User: My antibody Fv covers a largely helical surface of a DUF1825 domain-containing protein, where hydrophobic patches lie beside polar and charged side chains.

Target: MSFFQSELVRGDIQEMIELQQFCFRSAMNFVLLNDERKLDYIDKLELLIEKQKLFHFRIKLSEDPEAKSVLESMKQGIVMLGATPDMTIEEMFDELLEKVVVMRQQLEAKG

Starting Fv: VH: EVQLVESGGGLVQPGGSLRLSCAASGFTFILFLSTWVRQAPGKGLEWVSVISNGGITDYADSVKGRFTISRHNSKNTLFLQMNSLRAEDTAVYYCARSPLYFGAMVWGQGTTVTVSS VL: DIQMTQSPSSLSASVGDRVTITCRASQSIFFFLNWYQQKPGKAPKLLIFAADFRQTGAPSRFSGSGSGTDFTLTISSLQPEDFATYYCQQALSFPRYTFGQGTKLEIK

Backbone model:
């Protein structure tokens, strides 16, 4: 069965896109959010990053040629984000998660 | 609700310069790339430039060497410096955000640039 | 870059008509395709993402289909507010998410 024909994979992609939309709207309205809503945004951003990381892991384990083609495109995209060719996509997502930890600490220190 | 808001458009002579701005309020764009897309009168959408959160940039061939995308992190503002403008640069310029994977772009309202004698 | 080609470039239709617009990618983009609606003087508005998921708030008369290189946007029964230009966009080849040239839908 094709990786991208899996109901699980299709459902995860839909959820990731919906989280992207939520996170963007929250980021655009960030100044207007109270502290509880700012923390909710940070929670959803963390969730989005974790889902993208898990999605990559599933692609990496797949033997489907289409999944391998998408994985190669994702690696090429990492160069655009400033990663070195030696950096794994997982390492890049872990760095993003570290930034979220800092964001959460900064918000909680104020409250 | 706060939106992406472009400014800095106007009328300029060929060879001139303009600087477009895109203001947004809010927190980090950690998973979104900041992007400029343009639309010439009566024409389709053309990707122009992108900048990552880490400052890595890319440009369409038609503007490379003439346009510079940049970002001011503390003010959450995206810029497009346009030099050596040509008549074919006449367009509405949209500030946009592109998700890292799979998702759709989110668009500002656009600002009009007219390059004419 | 992945080239996106839309067909037709324009078409005329009447309210109530069923309309089909196609989009072809120069290489497989699987199902990573978005459809946008744009009215004059406005920014593009998302209708469909991931080939066939309808965006929240998009009318149910809009549907998307296809995968690989060939994709279709269908409007089941045209309404007056549907006269606009429609664009497809590939969402696979980060960061240069390229667009089709557009399809202008005009009232007959």
């Amino acid at each position: 069965m094709s990786f991208f024909q899996s109901e699980l994979v299709r459902g995860d992609i839909q959820e990731m896109i919906e989280l992207q939309q939520f996170c963007f709207r929250s980021a655009m309205n960030f100044v207007l959010l109270n502290d509880e809503r700012k923390l909710d945004y940070i929670d959803k951003l963390e969730l989005l990053i974790e889902k993208q990381k898990l999605f990559h892991f599933r692609i990496k384990l797949s033997e489907d040629p289409e999944a391998k083609s998408v994985l190669e495109s994702m690696k090429q995209g990492i160069v655009m984000l400033g990663a070195t060719p030696d950096m794994t996509i997982e390492e890049m997502f872990d760095e993003l998660l570290e930034k979220v930890v800092v964001m959460r600490q900064q918000l909680e220190a104020k409250g | 609700e706060v939106q992406l808001v472009e400014s800095g458009g106007g009328l300029v002579q060929p060879g001139g310069s303009l600087r477009l701005s895109c203001a947004a309020s809010g927190f980090t764009f950690i998973l979104f790339l900041s992007t400029w897309v343009r639309q010439a009168p009566g024409k389709g959408l053309e990707w122009v430039s992108v900048i990552s959160n880490g400052g890595i940039t890319d440009y369409a061939d038609s503007v490379k060497g003439r346009f510079t995308i940049s970002r001011h992190n503390s003010k959450n503002t995206l810029f497009l410096q346009m030099n050596s403008l040509r008549a074919e640069d006449t367009a509405v310029y949209y500030c946009a955000r592109s998700p890292l994977y799979f998702g759709a772009m989110v668009w500002g309202q656009g600002t009009t640039v007219t390059v004419s004698s | 870059d992945i080239q996106m080609t839309q067909s037709p470039s324009s078409l005329s239709a009447s309210v109530g008509d069923r309309v089909t617009i196609t989009c072809r990618a120069s290489q497989s983009i699987f199902f990573f395709l978005n459809w946008y609606q744009q009215k004059p003087g406005k920014a593009p508005k998302l209708l469909i993402f991931a080939a066939d998921f309808r965006q929240t708030g998009a009318p149910s008369r809009f549907s998307g289909s296809g995968s690989g290189t060939d994709f279709t946007l269908t409007i089941s029964s045209l309404q007056p507010e549907d006269f606009a230009t429609y664009y497809c966009q590939q969402a696979l080849s980060f960061p240069r998410y390229t667009f089709g040239q557009g399809t202008k839908l005009e009232i007959k």

Advisor: Every structure and binding effect discussed here is computed, not measured. Numbering runs sequentially along each chain, and residues without a heavy-chain or light-chain label belong to the target. Each step builds on the best design so far, the incumbent.

User: The first step pairs heavy-chain F29Y, whose phenylalanine rests on F24, with heavy-chain G54A, whose glycine has no lasting contact. Does it at least match the incumbent?

Advisor: Yes, it is predicted to surpass it, so both replacements stay. The tyrosine reaches C23, A27 and L45 as well as F24, and the alanine grazes M80, L81 and G82. Broader packing probably helps, though neither replacement can be credited alone.

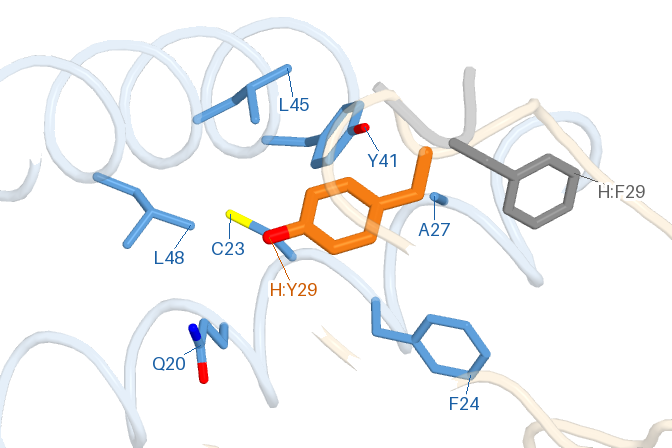
Heavy-chain F29Y near C23, F24, A27 and L45, with the old side chain gray, the new one orange and target residues blue. In every panel, a dashed line is a polar contact in that particular model; a bond that most other predictions lack is treated as absent in the text.

User: Light-chain D52 forms a salt bridge with R10, while light-chain L92 touches V70 and makes a backbone hydrogen bond to S73. Do D52S and L92I leave binding better or worse?

Advisor: Far worse, by prediction. No reliable bound arrangement emerges, so the new contacts are unknown. Losing the negative charge opposite R10 is a plausible cause.

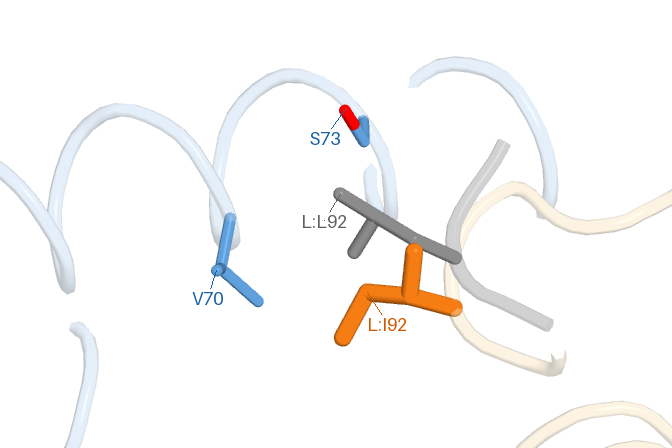
Light-chain L92I beside V70 and S73.

User: Light-chain F53 lies against R10 and Q14, and light-chain F94 against G77 and M80. Are F53Y and F94P predicted to strengthen or weaken binding?

Advisor: They are predicted to strengthen it, and both join the incumbent. The tyrosine keeps Q14 and hydrogen-bonds to the R10 backbone, while the proline settles on S73. The added bond, a stiffer loop or both could be responsible.

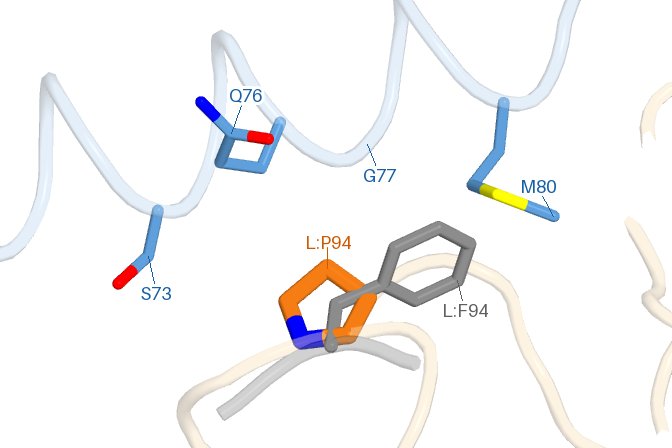
Light-chain F94P with S73, Q76, G77 and M80.

User: What about heavy-chain I56L, at a contact with M80, plus light-chain D52L, at the R10 salt bridge? I need something at least as good as the incumbent.

Advisor: Predicted binding falls far short. Heavy-chain L56 still meets M80, but light-chain L52 only brushes R10, and light-chain A50 loses its backbone hydrogen bond to that arginine. The missing charge pair seems the likelier cause.

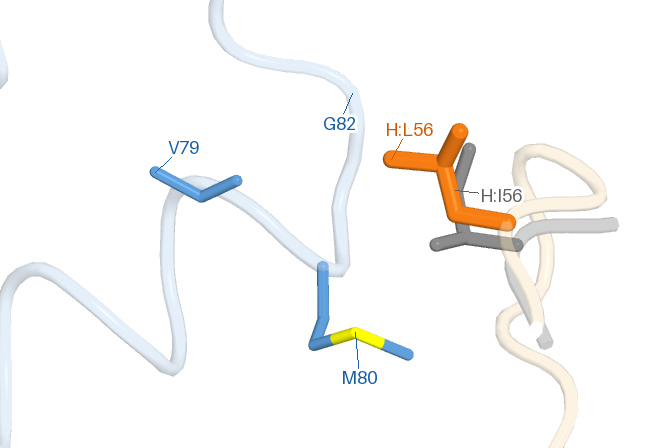
Heavy-chain I56L near V79, M80 and G82.

User: Heavy-chain F32 touches F24. Heavy-chain F102 touches I17 and F55, with a backbone hydrogen bond to Q20. Is binding better or worse with F32Y and F102S?

Advisor: Worse, as modelled. The tyrosine hardly reaches F24, and the serine trades the old contacts for a hydrogen bond to Q21. That bond probably cannot repay the lost aromatic packing.

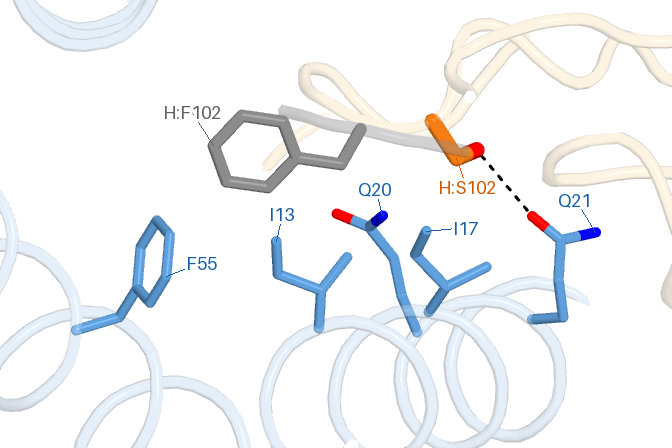
Heavy-chain F102S with I17, Q20, Q21 and F55.

User: Heavy-chain G103 skims Q20, and light-chain F31 sits against F4, R10 and I13. Should G103P with F31H strengthen or weaken binding?

Advisor: The pair is predicted to weaken it greatly, leaving no trustworthy complex to inspect. Proline may distort the loop, or the more polar histidine may pack poorly, but their effects cannot be separated.

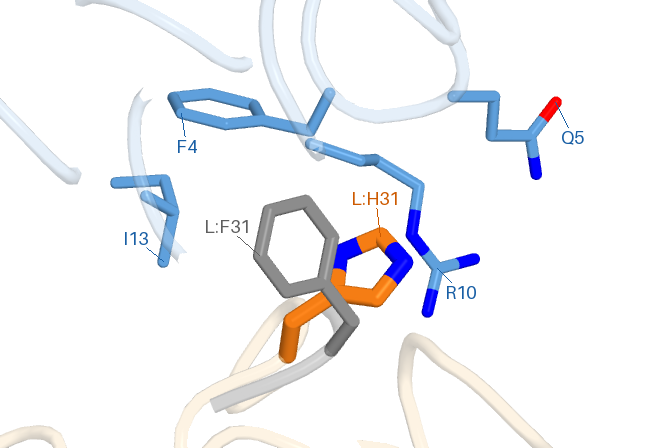
Light-chain F31H, overlaid on the earlier design's pose, near F4, R10 and I13.

User: Light-chain A50 makes a backbone hydrogen bond to R10. Does A50W alone measure up to the incumbent?

Advisor: No, it is predicted to fall short. Tryptophan reaches I13 and I17, but the R10 bond disappears and light-chain F32 loses I13. The large ring seems to gain its contacts by displacing useful ones.

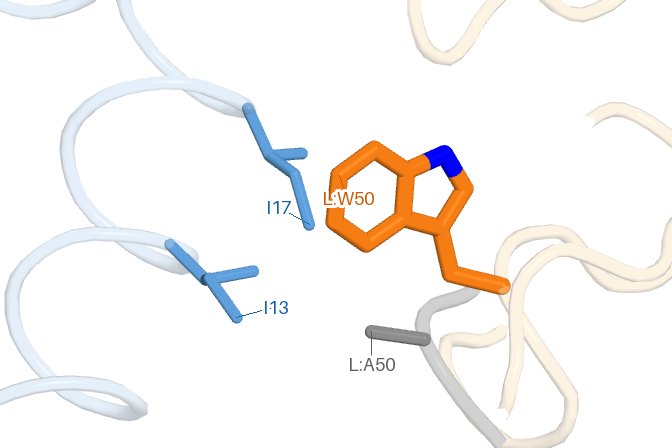
Light-chain A50W beside I13 and I17.

User: Heavy-chain Y101 hydrogen-bonds to the backbones of M74 and I78 and nestles against M74, G77 and F93. Tell me whether Y101I binds better or worse.

Advisor: Worse, in the prediction. Isoleucine touches M74 and makes a backbone hydrogen bond to Q20, but the tyrosine's other contacts vanish. This site apparently rewards the ring's reach and its hydroxyl group.

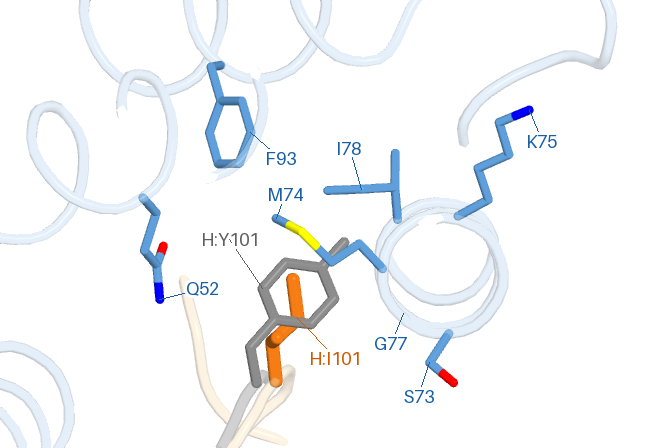
Heavy-chain Y101I among M74, G77, I78 and F93.

User: This step combines light-chain D52S, at the R10 salt bridge, with light-chain P94F, where proline rests on S73. Stronger or weaker?

Advisor: Predicted binding is much weaker. Phenylalanine regains G77 and M80, while serine finds no stable partner. Every variant so far that lacks this aspartate fares far worse, which implicates the salt bridge, although each carries a second replacement.

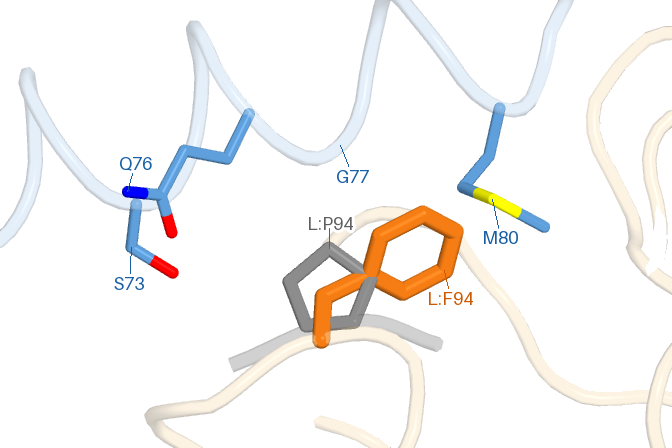
Light-chain P94F near S73, G77 and M80.

User: Heavy-chain V106 contacts F24, and light-chain L92 now leans on S73. Does V106I with L92G clear the incumbent's bar?

Advisor: No, computed binding falls short. Isoleucine keeps F24 and glycine makes a backbone hydrogen bond to S73, but light-chain F32 shifts from F4 and I13 to V70, and heavy-chain F102 loses F55. The leucine may help position those rings.

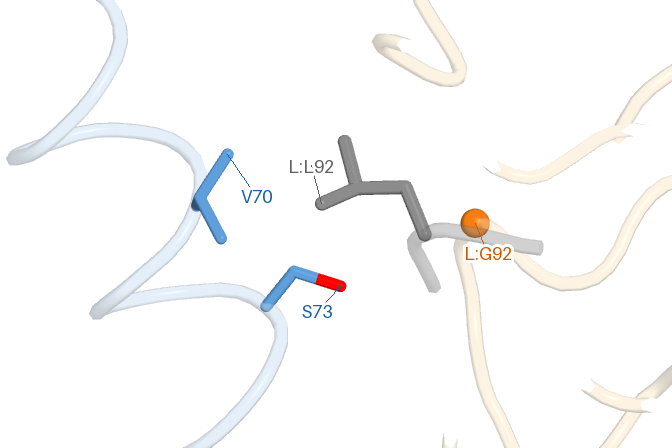
Light-chain L92G beside V70 and S73.

User: Heavy-chain P99 sits against Q20. Does P99R leave binding better or worse?

Advisor: Far worse, as predicted. Arginine touches Q20 and F24, yet heavy-chain Y101 loses its M74 hydrogen bond and its G77 contact. Proline probably holds the loop in a shape that seats that tyrosine.

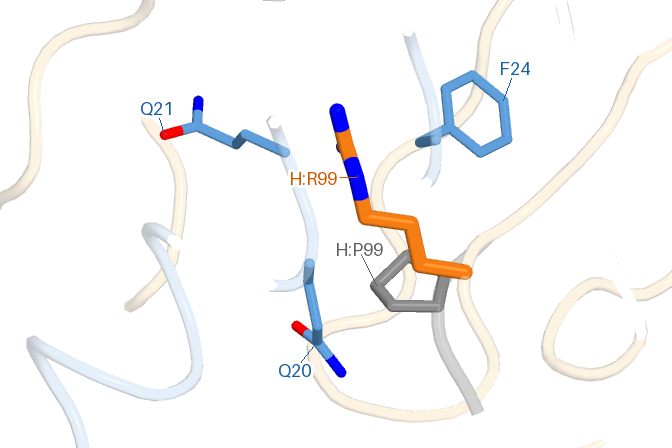
Heavy-chain P99R with Q20, Q21 and F24.

User: Heavy-chain T28 lightly contacts A27 and Y41, and light-chain P94 meets S73. Do T28P and P94F strengthen or weaken binding?

Advisor: They are expected to weaken it. The new proline grazes Y41 and M103, and phenylalanine returns to G77 and M80. Heavy-chain I30 loses L45 and heavy-chain Y101 loses G77, so either replacement may unsettle nearby packing.

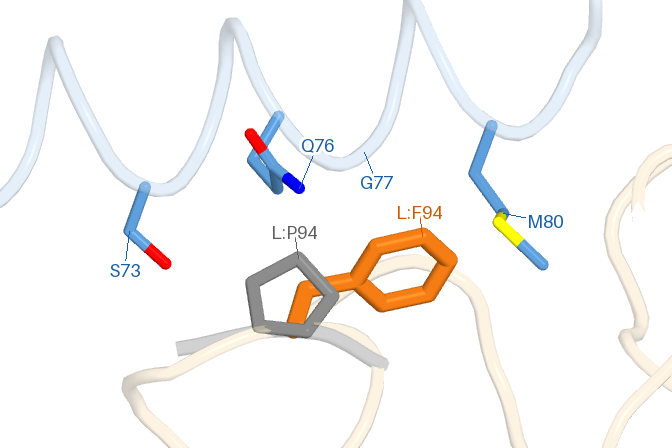
Light-chain P94F alongside S73, Q76, G77 and M80.

User: Heavy-chain L31 fits against L45, L48 and I49, and light-chain F49 against Q14 and I17. Is L31V with F49M at least as good as the incumbent?

Advisor: No, it is predicted to be worse. Valine leaves that patch for L81, while methionine contacts I17 and Q21. Valine may be too short, though losing the light-chain ring could also matter.

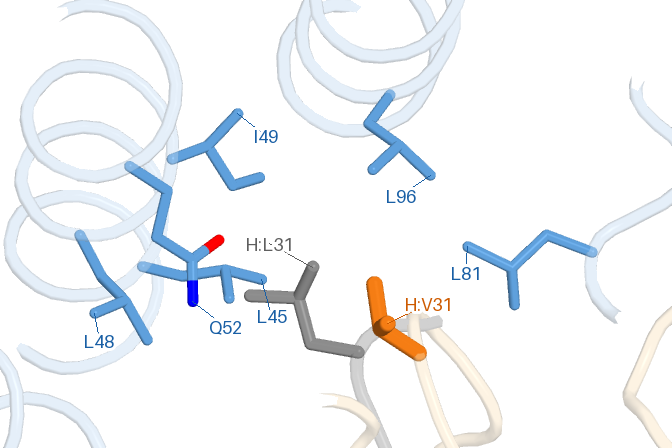
Heavy-chain L31V among L45, L48, I49 and L81.

User: Heavy-chain R97 lies on F24, and light-chain L92 on S73. Better or worse with R97N and L92A?

Advisor: Modelled binding is worse. Asparagine touches F24 and M28, while alanine scarcely reaches S73. Heavy-chain F102 loses F55, as in the glycine variant, again hinting that the leucine supports the neighboring loop.

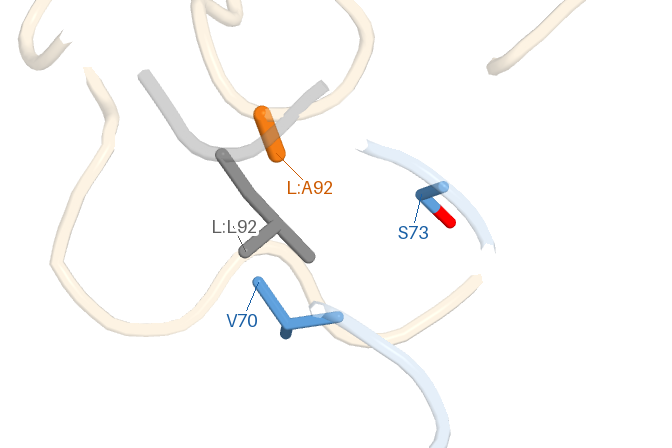
Light-chain L92A near V70 and S73.

User: Light-chain P95 rests on M80. Is P95R predicted to strengthen or weaken binding?

Advisor: It is predicted to weaken it. Arginine keeps M80 and adds Q76, but hydrogen bonds from heavy-chain Y101 to I78 and light-chain A50 to R10 disappear. Removing proline's rigidity may shift how the Fv sits.

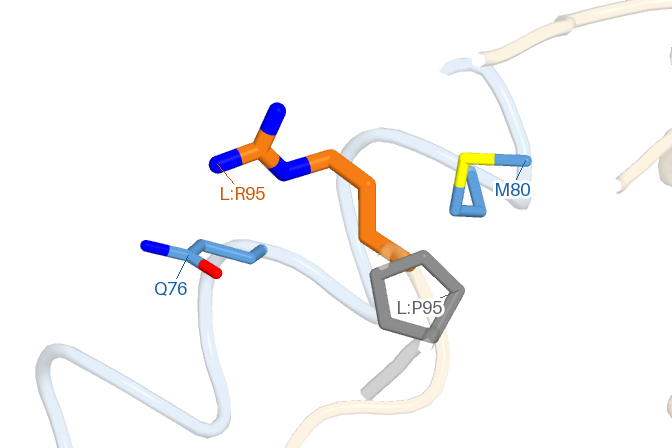
Light-chain P95R beside Q76 and M80.

User: Light-chain F30 touches F4, E66 and V70. Does F30V reach the incumbent's level?

Advisor: Yes, it is predicted to surpass it and becomes the incumbent. Valine keeps F4 and E66 but releases V70, while heavy-chain L31 gains L96 and heavy-chain F102 gains M74. The local contacts do not explain the improvement; perhaps less bulk lets the whole Fv settle better.

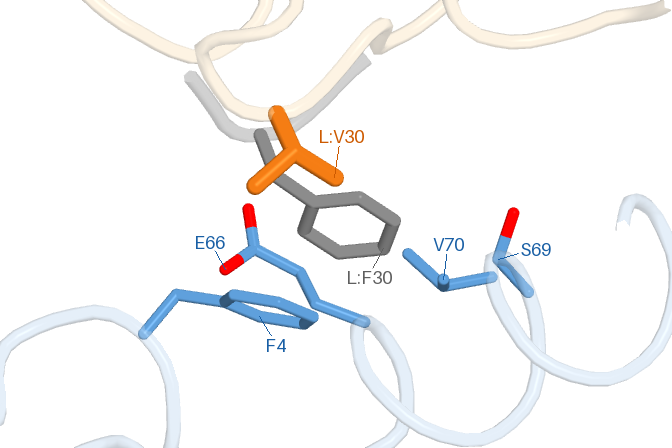
Light-chain F30V with F4, E66, S69 and V70.

User: Which design is best overall?

Advisor: The one carrying heavy-chain F29Y and G54A with light-chain F30V, F53Y and F94P. Its predicted binding is far better than the starting design's, and its interface is modelled with confidence.

Final Fv: VH: EVQLVESGGGLVQPGGSLRLSCAASGFTYILFLSTWVRQAPGKGLEWVSVISNAGITDYADSVKGRFTISRHNSKNTLFLQMNSLRAEDTAVYYCARSPLYFGAMVWGQGTTVTVSS VL: DIQMTQSPSSLSASVGDRVTITCRASQSIVFFLNWYQQKPGKAPKLLIFAADYRQTGAPSRFSGSGSGTDFTLTISSLQPEDFATYYCQQALSPPRYTFGQGTKLEIK

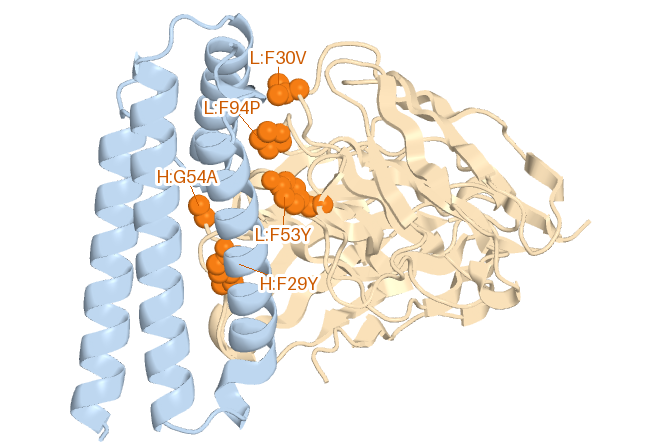
The whole final complex, with the target pale blue, the binder pale orange and side chains that differ from the start as orange spheres.

User: What does this target want from a binder?

Advisor: The predictions favor broad hydrophobic packing with well-placed polar anchors. That means aromatics at heavy-chain 29 and 32 against F24, leucine at heavy-chain 31 against L48 and I49, and phenylalanines at heavy-chain 102 against I17 and F55 and at light-chain 31 against F4 and I13. The anchors are heavy-chain Y101, bonding to the M74 and I78 backbones, and light-chain D52 and Y53, engaging R10. Many of these preferences are inferred from paired replacements.

Single replacements give clearer support for heavy-chain Y101, prolines at heavy-chain 99 and light-chain 95, and compact side chains at light-chain 30 and 50. The predictions argue against removing the charge opposite R10, trimming light-chain L92, swapping those prolines for arginine, or adding bulk that gains a local contact at its neighbors' expense.